# Shaping a nanobody against a Bacteroidales ATP-binding protein

The starting design is a nanobody (VHH) that lies against its target, an ATP-binding protein from Bacteroidales, using CDR2, CDR3 and one face of its framework. All structures and binding outcomes here come from computation, and none is measured.

Target sequence: MRTRQLIDTNMPMFMNDTENLTAAQTAMLRAVADGEYRFNSIPVVRKYELGSAQTITRNKRMLTKRDFIEKEGNKYAFSDPIFELWFRREYC

Starting design: EVQLVESGGGLVQPGRSLTLSCAASGFISSFDGVGWYRQAPGKQRELVAAILDGRLRYADSVKGRFTISRDNAKNSIYLQMNSLRPEDTALYYCAALDLDRNAMYWGQGTQVTVSS

Modelled complex:
């Protein structure tokens, strides 16, 4: 097993951004990273364990308000593509 | 170990231009992503511009006014800022992500103040 760690004097800023996310919020970011946008569809809810419809609505609003994601048409993308690359390495 | 050092900040009048530089002590060409961030007092840090796999990304608020570039021979990242506005006032940081080393670097920042 290979353990990887980020080495950076300022890295705590990305870690602080993600350390307080719930499991469902992190799962929604993983779904966005995979190009999913229909978060209420049964296959997507099951694959990522996104929770109830109420949880999905709340998490979508929170992640958008905190500027983790932004809406592009009918889909979602990460607001910060450098954060997206880091997030994919750490959580995907 | 990579270190990033920003320079070129200062006080300028609205409508003027400024070029920020970011010198890297490591090979800038090996990074998966490089970019400029800014943070104004009381606001969240935001990405201003990025280069990822040769693609450019800009915040909507700076599109058409700012240009990011990279000079691999000088191991440096630049941000050309034209038509500056008071809203661009912030501490500007450069950043670099090296996925192969699992490392994220950024510097201490350079202040840009746009004021009459």
């Amino acid at each position: 097993m290979r353990t990887r760690q980020l080495i950076d004097t300022n890295m705590p800023m990305f870690m602080n951004d993600t350390e307080n996310l719930t499991a469902a919020q992190t799962a929604m970011l993983r779904a966005v990273a995979d190009g999913e946008y229909r978060f209420n569809s049964i296959p997507v809810v099951r694959k990522y364990e996104l929770g109830s419809a109420q949880t999905i609505t709340r998490n979508k609003r929170m992640l958008t308000k905190r500027d983790f994601i932004e809406k592009e048409g009918n889909k979602y993308a990460f607001s910060d593509p450098i954060f997206e690359l880091w997030f994919r390495r750490e959580y995907c | 170990e990579v270190q990033l050092v920003e320079s070129g900040g200062g006080l300028v009048q609205p409508g003027r231009s400024l070029t920020l530089s970011c010198a890297a002590s490591g090979f800038i060409s090996s990074f998966d992503g490089v970019g400029w961030y800014r943070q104004a007092p009381g606001k969240q840090r935001e990405l201003v511009a990025a280069i990822l796999d040769g693609r450019l990304r800009y915040a909507d608020s700076v599109k058409g006014r700012f240009t990011i570039s990279r000079d691999n021979a000088k191991n440096s990242i630049y941000l050309q800022m034209n038509s500056l506005r008071p809203e661009d006032t912030a501490l500007y940081y450069c950043a670099a992500l090296d996925l192969d080393r699992n490392a994220m670097y950024w510097g201490q920042g350079t202040q840009v103040t746009v004021s009459s």

Residues are numbered sequentially along each chain, without an antibody numbering scheme. Binder A50, L52 and L97 cover a nonpolar helical patch made of target P81, I82, L85 and W86, while binder M104 and W106 reach target M11, M13 and F14. Binder Y37 hydrogen-bonds to target D80, and binder R45 and R57 form salt bridges with target D17 and E70, respectively.

Each round mutates the incumbent, the best binder so far, and is judged against it.

## 1. D32V and A50I

Q: What happens with D32V in CDR1 and A50I in CDR2, both introducing branched nonpolar side chains?

A: Predicted affinity is far lower, and the starting design stays. In the incumbent, D32 grazes target L85 and A50 rests on target I82. The variant cannot be placed reliably, so its contacts are unknown. Isoleucine may crowd a space suited to alanine, but either mutation could be responsible.

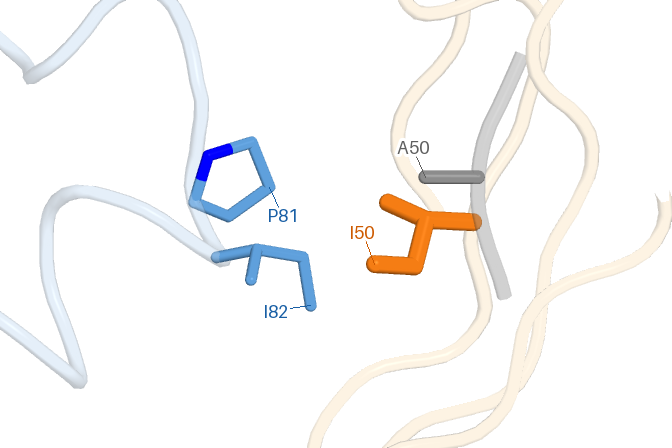
A50I beside target P81 and I82, with the old side chain gray, the new one orange and target residues blue. In every panel, a dashed line is a polar contact in that particular model; the text goes by what most predictions agree on, which may be fewer bonds.

## 2. G33F and A103T

Q: How does the binder fare with G33F in CDR1 and A103T in CDR3?

A: The pair is computed to be highly unfavorable and is dropped. G33 lies just within reach of target I82, and A103 has no lasting contact. No dependable binding arrangement emerges for the variant. A phenyl ring may lack room where glycine sits, though this round cannot separate the two mutations.

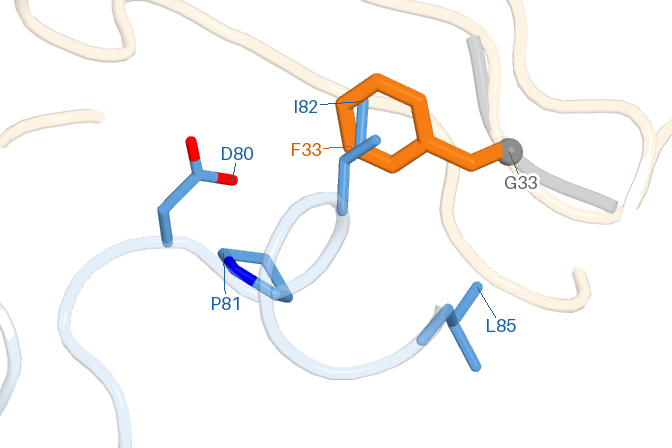
G33F overlaid on the incumbent's pose, near target D80, P81, I82 and L85.

## 3. L52V and A103V

Q: What about two valines, L52V in CDR2 and A103V in CDR3?

A: This variant is expected to be a stronger binder and becomes the incumbent. The shorter V52 keeps leucine's contacts with target P81 and L85 but releases I82. V103 brushes target I7, D8, T9 and M11, where alanine has no steady partner.

The nanobody also shifts: its A50 gains target P81, its R45 loses the salt bridge to target D17, and its D60 approaches the like-charged target E70. The benefit may lie in the overall seating, and neither valine can take the credit alone.

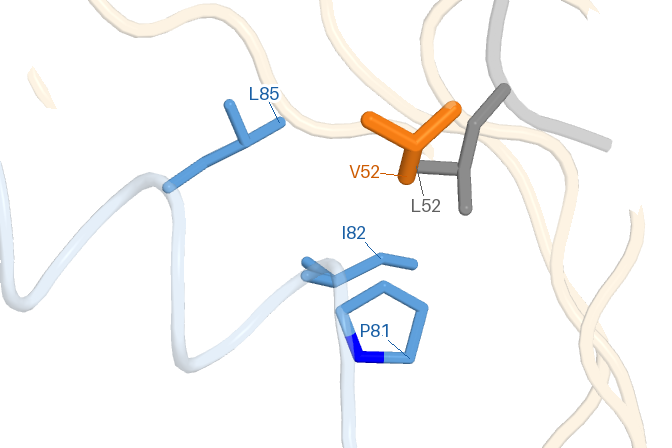
L52V with target P81, I82 and L85.

## 4. G33F

Q: What does G33F in CDR1 do by itself?

A: It is computed to be strongly unfavorable, so glycine stays. G33 now skims target I82 and L85, whereas the phenylalanine variant has no credible placement. This mutation alone is enough to cause a large loss, plausibly because the binder passes too close to the helix to admit a ring.

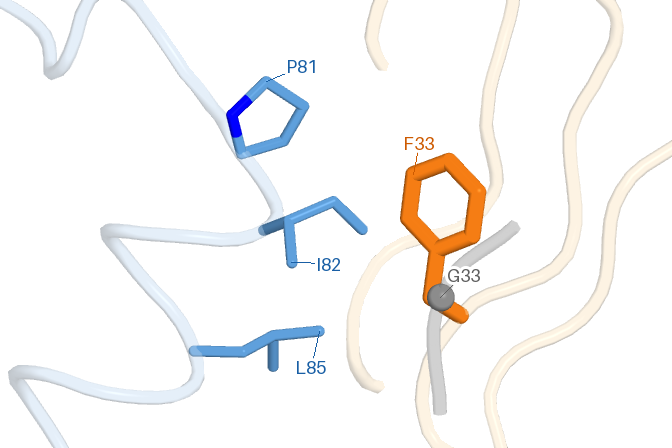
G33F beside target P81, I82 and L85.

## 5. V52L and D98S

Q: Suppose V52L restores leucine in CDR2 while D98S removes a charge in CDR3?

A: Predicted affinity is lower, and neither mutation is kept. L52 regains target I82 alongside P81 and L85, while position 98 has no steady contact in either form. Binder N102 gains a hydrogen bond to target W86, but binder A50 loses target P81 and binder R57 loses its salt bridge to target E70. The longer leucine may disturb its neighbors, although an indirect effect of D98S remains possible.

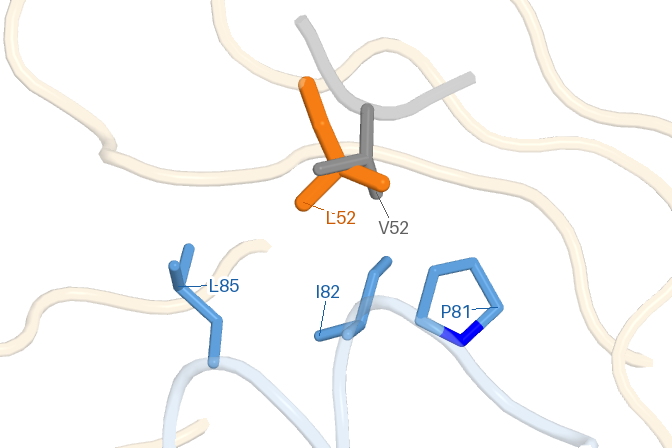
V52L with target P81, I82 and L85.

## 6. R57W and V103H

Q: How do two aromatic side chains fare, R57W in CDR2 and V103H in CDR3?

A: The result is expected to be a weaker binder, and the incumbent stands. W57 still lies against target P81 but cannot replace arginine's salt bridge to target E70. H103 settles against target N10 in place of valine's light contacts. Losing a positive charge beside an acidic residue is a reasonable explanation, though it is not tested alone.

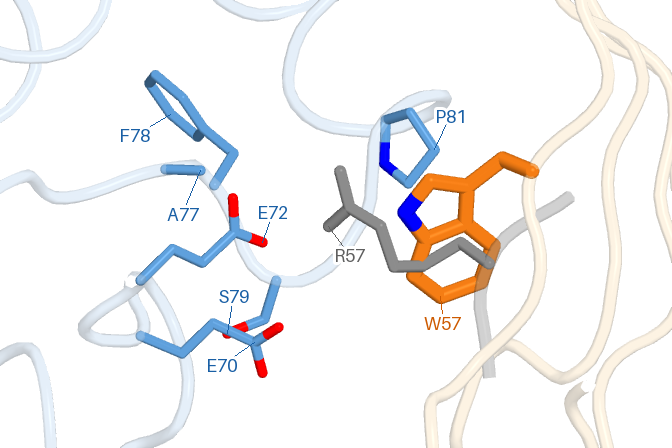
R57W among target E70, E72, F78, S79 and P81.

## 7. D32Y and N102R

Q: What follows from D32Y in CDR1 together with N102R in CDR3?

A: Predicted affinity falls sharply, and both are discarded. The incumbent's D32 lightly touches target L85, and its N102 shares a backbone hydrogen bond with target N10. Both replacements are bulkier, but the variant's position is too uncertain to show whether crowding is the cause.

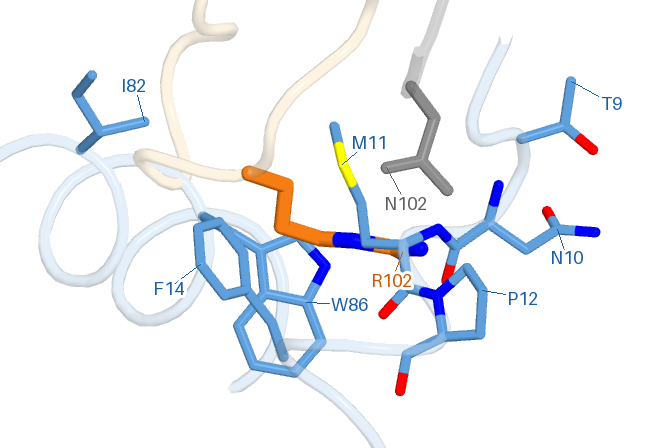
N102R overlaid on the incumbent's pose, near target T9, N10, M11 and W86.

## 8. Y105W

Q: What comes of exchanging one aromatic residue for another in CDR3, with Y105W?

A: The exchange is computed to be very unfavorable, so tyrosine remains. Y105 leans on I7 in a target strand, and with tryptophan the complex has no trustworthy geometry. The larger ring system may fit poorly there, since related chemistry does not guarantee an interchangeable shape.

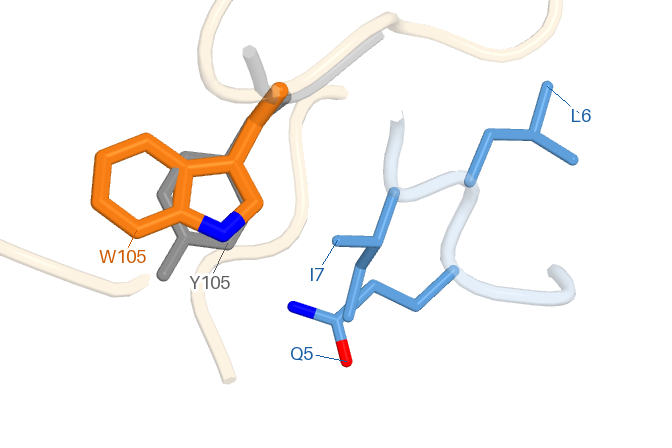
Y105W overlaid on the incumbent's pose, beside target Q5, L6 and I7.

## 9. R101L

Q: And if R101L replaces a charged CDR3 residue with a nonpolar one?

A: A much weaker binder is expected, and arginine is retained. R101 has no persistent target contact, and the leucine variant cannot be positioned with confidence. The contacts do not explain this loss; an effect on loop shape is one possibility.

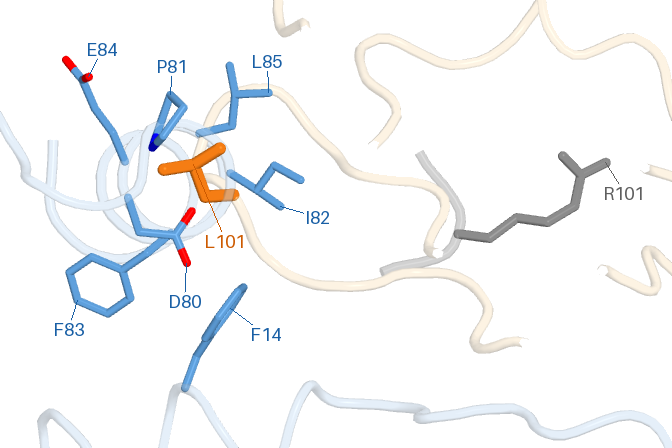
R101L overlaid on the incumbent's pose, with target F14 and D80 through L85.

## 10. L99I

Q: What does moving a side-chain branch do, through L99I in CDR3?

A: Predicted affinity is higher, and I99 joins the incumbent. Like leucine, it contacts target L85 and R89 and hydrogen-bonds to R89 through its backbone, but it also reaches target W86. Binder N102 adds contacts with target N10 and R89, and binder W106 meets target D8. Branching nearer the backbone may help the loop settle against the helix.

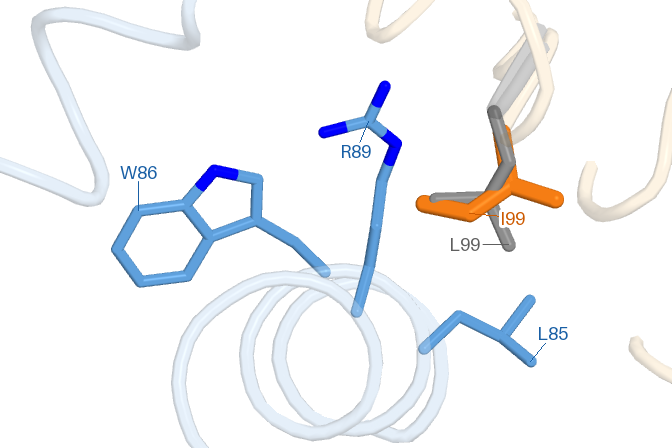
L99I with target L85, W86 and R89.

## 11. I99S and Y105L

Q: How does CDR3 respond to I99S combined with Y105L?

A: The combination is computed to be severely unfavorable and is set aside. It alters both I99, which lies against target L85, W86 and R89, and Y105, which covers target I7. No reliable complex is obtained. Reduced nonpolar surface at either position could account for the loss.

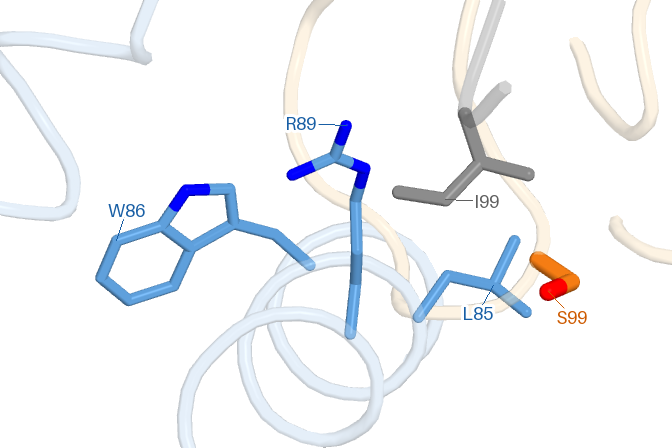
I99S overlaid on the incumbent's pose, near target L85, W86 and R89.

## 12. D100Y and N102Y

Q: What do two tyrosines in CDR3, D100Y and N102Y, change?

A: They are computed to be favorable, and both are carried forward. Position 100 only grazes target R89, before and after. N102 hydrogen-bonds to target N10 and E90 and touches R89, whereas Y102 nestles among target T9, N10, M11, W86, R89 and E90, with hydrogen bonds to W86 and E90.

A broad ring with a polar tip seems suited to spanning this target loop and helix. The contacts point to Y102, although a paired change cannot establish that.

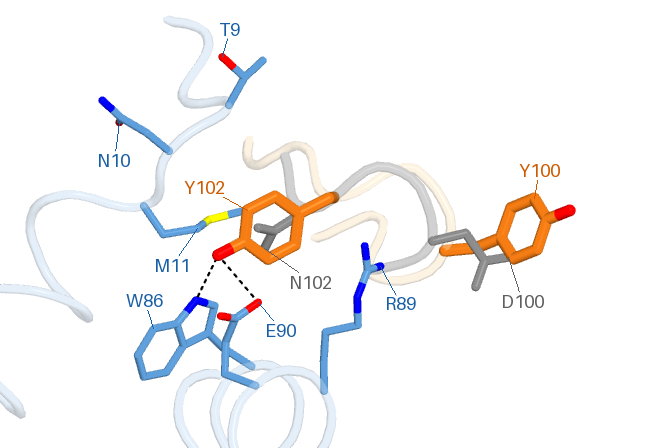
N102Y and D100Y with target T9, N10, M11, W86, R89 and E90.

## 13. D32R and Y102K

Q: What if D32R in CDR1 and Y102K in CDR3 add positive charge?

A: Predicted affinity is much lower, leaving the incumbent in place. R32 presses more closely on target L85 than aspartate does, and K102 forms a salt bridge with target E90. However, lysine gives up tyrosine's other partners, and binder M104 loses its backbone hydrogen bond to target D8. The new charge pair apparently cannot compensate, though D32R may share the blame.

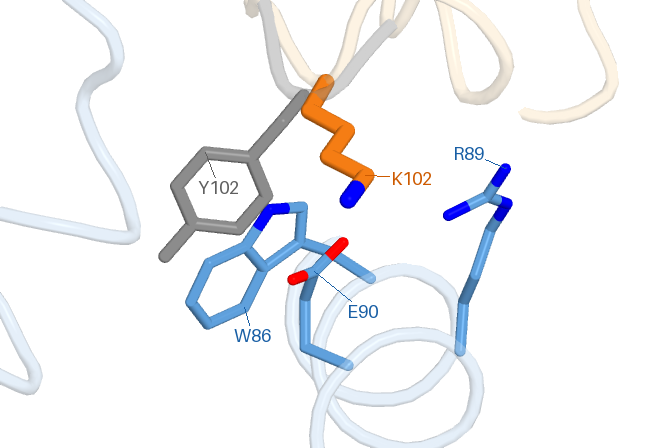
Y102K near target W86, R89 and E90, with the old binder overlaid on the new pose.

## 14. Y102N

Q: What happens when Y102N restores asparagine in CDR3 while Y100 stays?

A: This is expected to be a weaker binder, so Y102 is kept. N102 makes a backbone hydrogen bond with target N10 and touches target R89, but lacks the ring's broad packing and its bonds to target W86 and E90. This single mutation isolates a contribution from Y102, while the value of Y100 remains unknown.

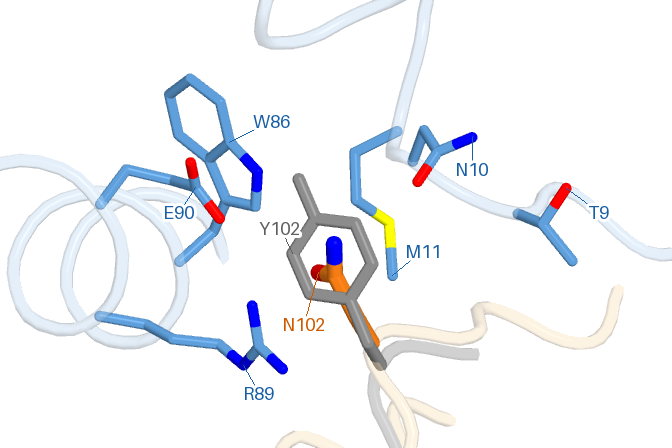
Y102N among target T9, N10, M11, W86, R89 and E90.

## 15. Y102Q

Q: How does a longer amide fare at the same position, with Y102Q?

A: It is computed to be highly unfavorable and is not adopted. Of tyrosine's partners, Q102 retains only target R89. Binder L97 and M104 both lose target M11, and M104 also loses its backbone bond to target D8. This suggests that tyrosine helps hold the surrounding CDR3 in place.

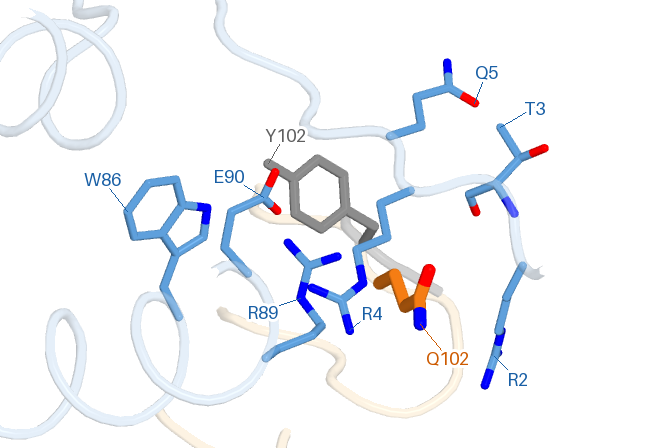
Y102Q with target R2 through Q5, W86, R89 and E90.

## 16. L97G and M104L

Q: What is the effect of L97G and M104L, both in CDR3?

A: Predicted affinity drops steeply, and the incumbent holds. L97 contacts target M11, I82 and L85, while glycine holds none of them. L104 preserves methionine's packing against target M11, F14 and I82 but loses the backbone bond to target D8. The binder shifts, recovering the salt bridge from its R45 to target D17 and losing the bond from its I99 to target R89. A gap at position 97 is a plausible cause, though M104L may contribute.

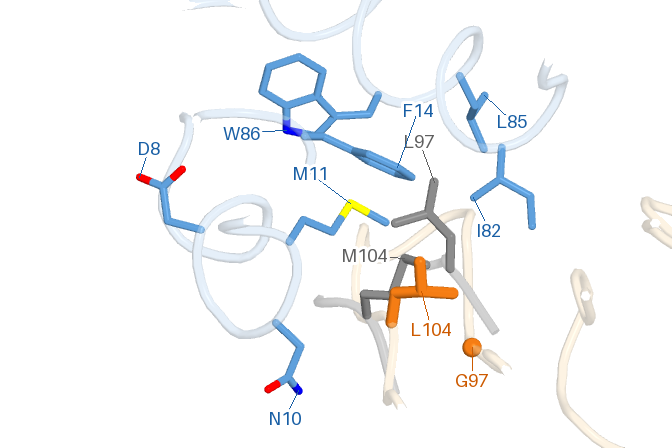
M104L and L97G with target D8, M11, F14, I82 and L85.

## 17. G33A and I99L

Q: Where do G33A in CDR1 and I99L in CDR3 lead?

A: The variant is expected to bind far more weakly and is rejected. A33 sits against target I82, which glycine only skims. L99 keeps the backbone bond to target R89 but loses isoleucine's packing with target L85 and R89, and binder W106 loses its hydrogen bond to target D8. Round 10 already favors isoleucine, and the larger effect here hints that even a methyl group at position 33 carries a cost.

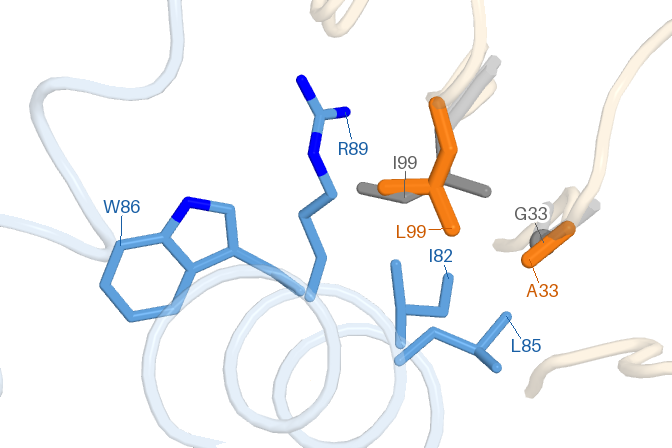
I99L and G33A with target I82, L85, W86 and R89.

## 18. L97T

Q: What does a smaller, more polar residue do in CDR3, with L97T?

A: The mutation is computed to be strongly unfavorable, and leucine stays. T97 loses target M11 and scarcely reaches target I82 and L85. Binder Y102 also loses target T9 and its hydrogen bond to target W86. Together with round 16, this suggests that position 97 needs enough nonpolar bulk to fill the space between its partners.

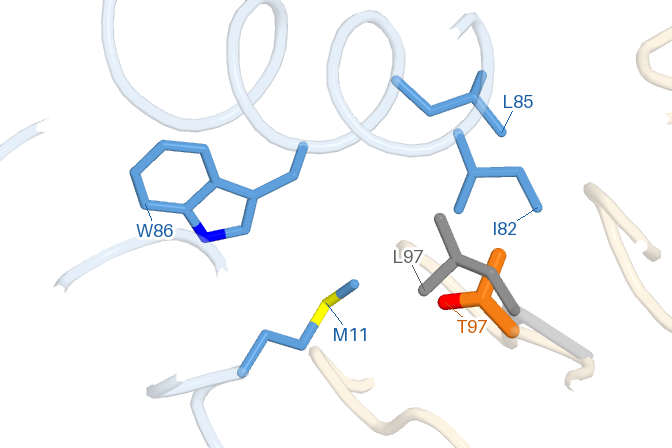
L97T among target M11, I82, L85 and W86.

## 19. G33V

Q: How does G33V in CDR1 compare with the incumbent?

A: Its predicted affinity is far lower, so glycine is retained. G33 lies at the edge of contact with target I82 and L85, and the valine variant yields no convincing bound structure. Valine and phenylalanine each lose heavily alone, and alanine does so in a pair, consistent with very little room at this position.

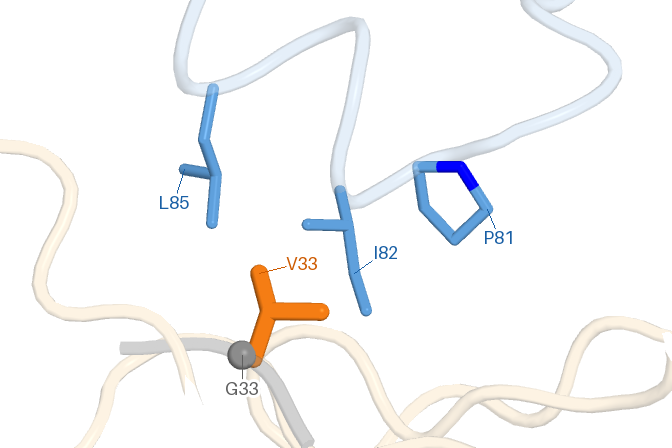
G33V overlaid on the incumbent's pose, beside target P81, I82 and L85.

## What the target wants from a binder

The best design overall is the one from round 12, carrying L52V, L99I, D100Y, N102Y and A103V. Its predicted affinity is far higher than that of the start, and its interface is modelled with confidence.

Final design: EVQLVESGGGLVQPGRSLTLSCAASGFISSFDGVGWYRQAPGKQRELVAAIVDGRLRYADSVKGRFTISRDNAKNSIYLQMNSLRPEDTALYYCAALDIYRYVMYWGQGTQVTVSS

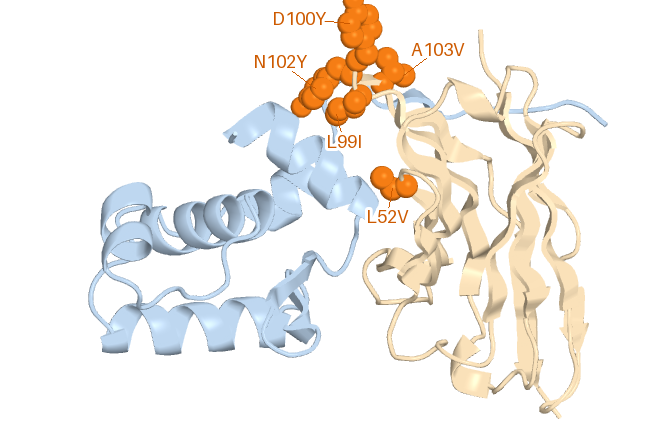
The whole final complex, with the target pale blue, the binder pale orange and side chains that differ from the start as orange spheres.

The predictions favor closely fitted nonpolar side chains over target M11, F14, P81, I82 and L85. Single mutations support leucine at binder position 97, isoleucine at 99 and tyrosine at 102, where the ring packs broadly and the residue hydrogen-bonds to target W86 and E90. They also favor tyrosine over tryptophan at binder position 105, beside target I7. Binder V52 and V103 have support only from paired changes, and Y100 has no demonstrated role.

Around this center, the model has binder M104 and W106 making backbone hydrogen bonds to target D8 and L6, and binder Y37 bonding to target D80. Positive side chains appear to suit the acidic edge, where binder R57 pairs with target E70 and E72, and binder K63 also meets target E70.

The predictions argue against adding a side chain at binder G33, shrinking L97, replacing Y102 with an amide or lysine, or exchanging R101 for leucine despite its lack of steady contacts. They favor a binder that leaves room beside the target helix in CDR1 and fills the neighboring surface with CDR3.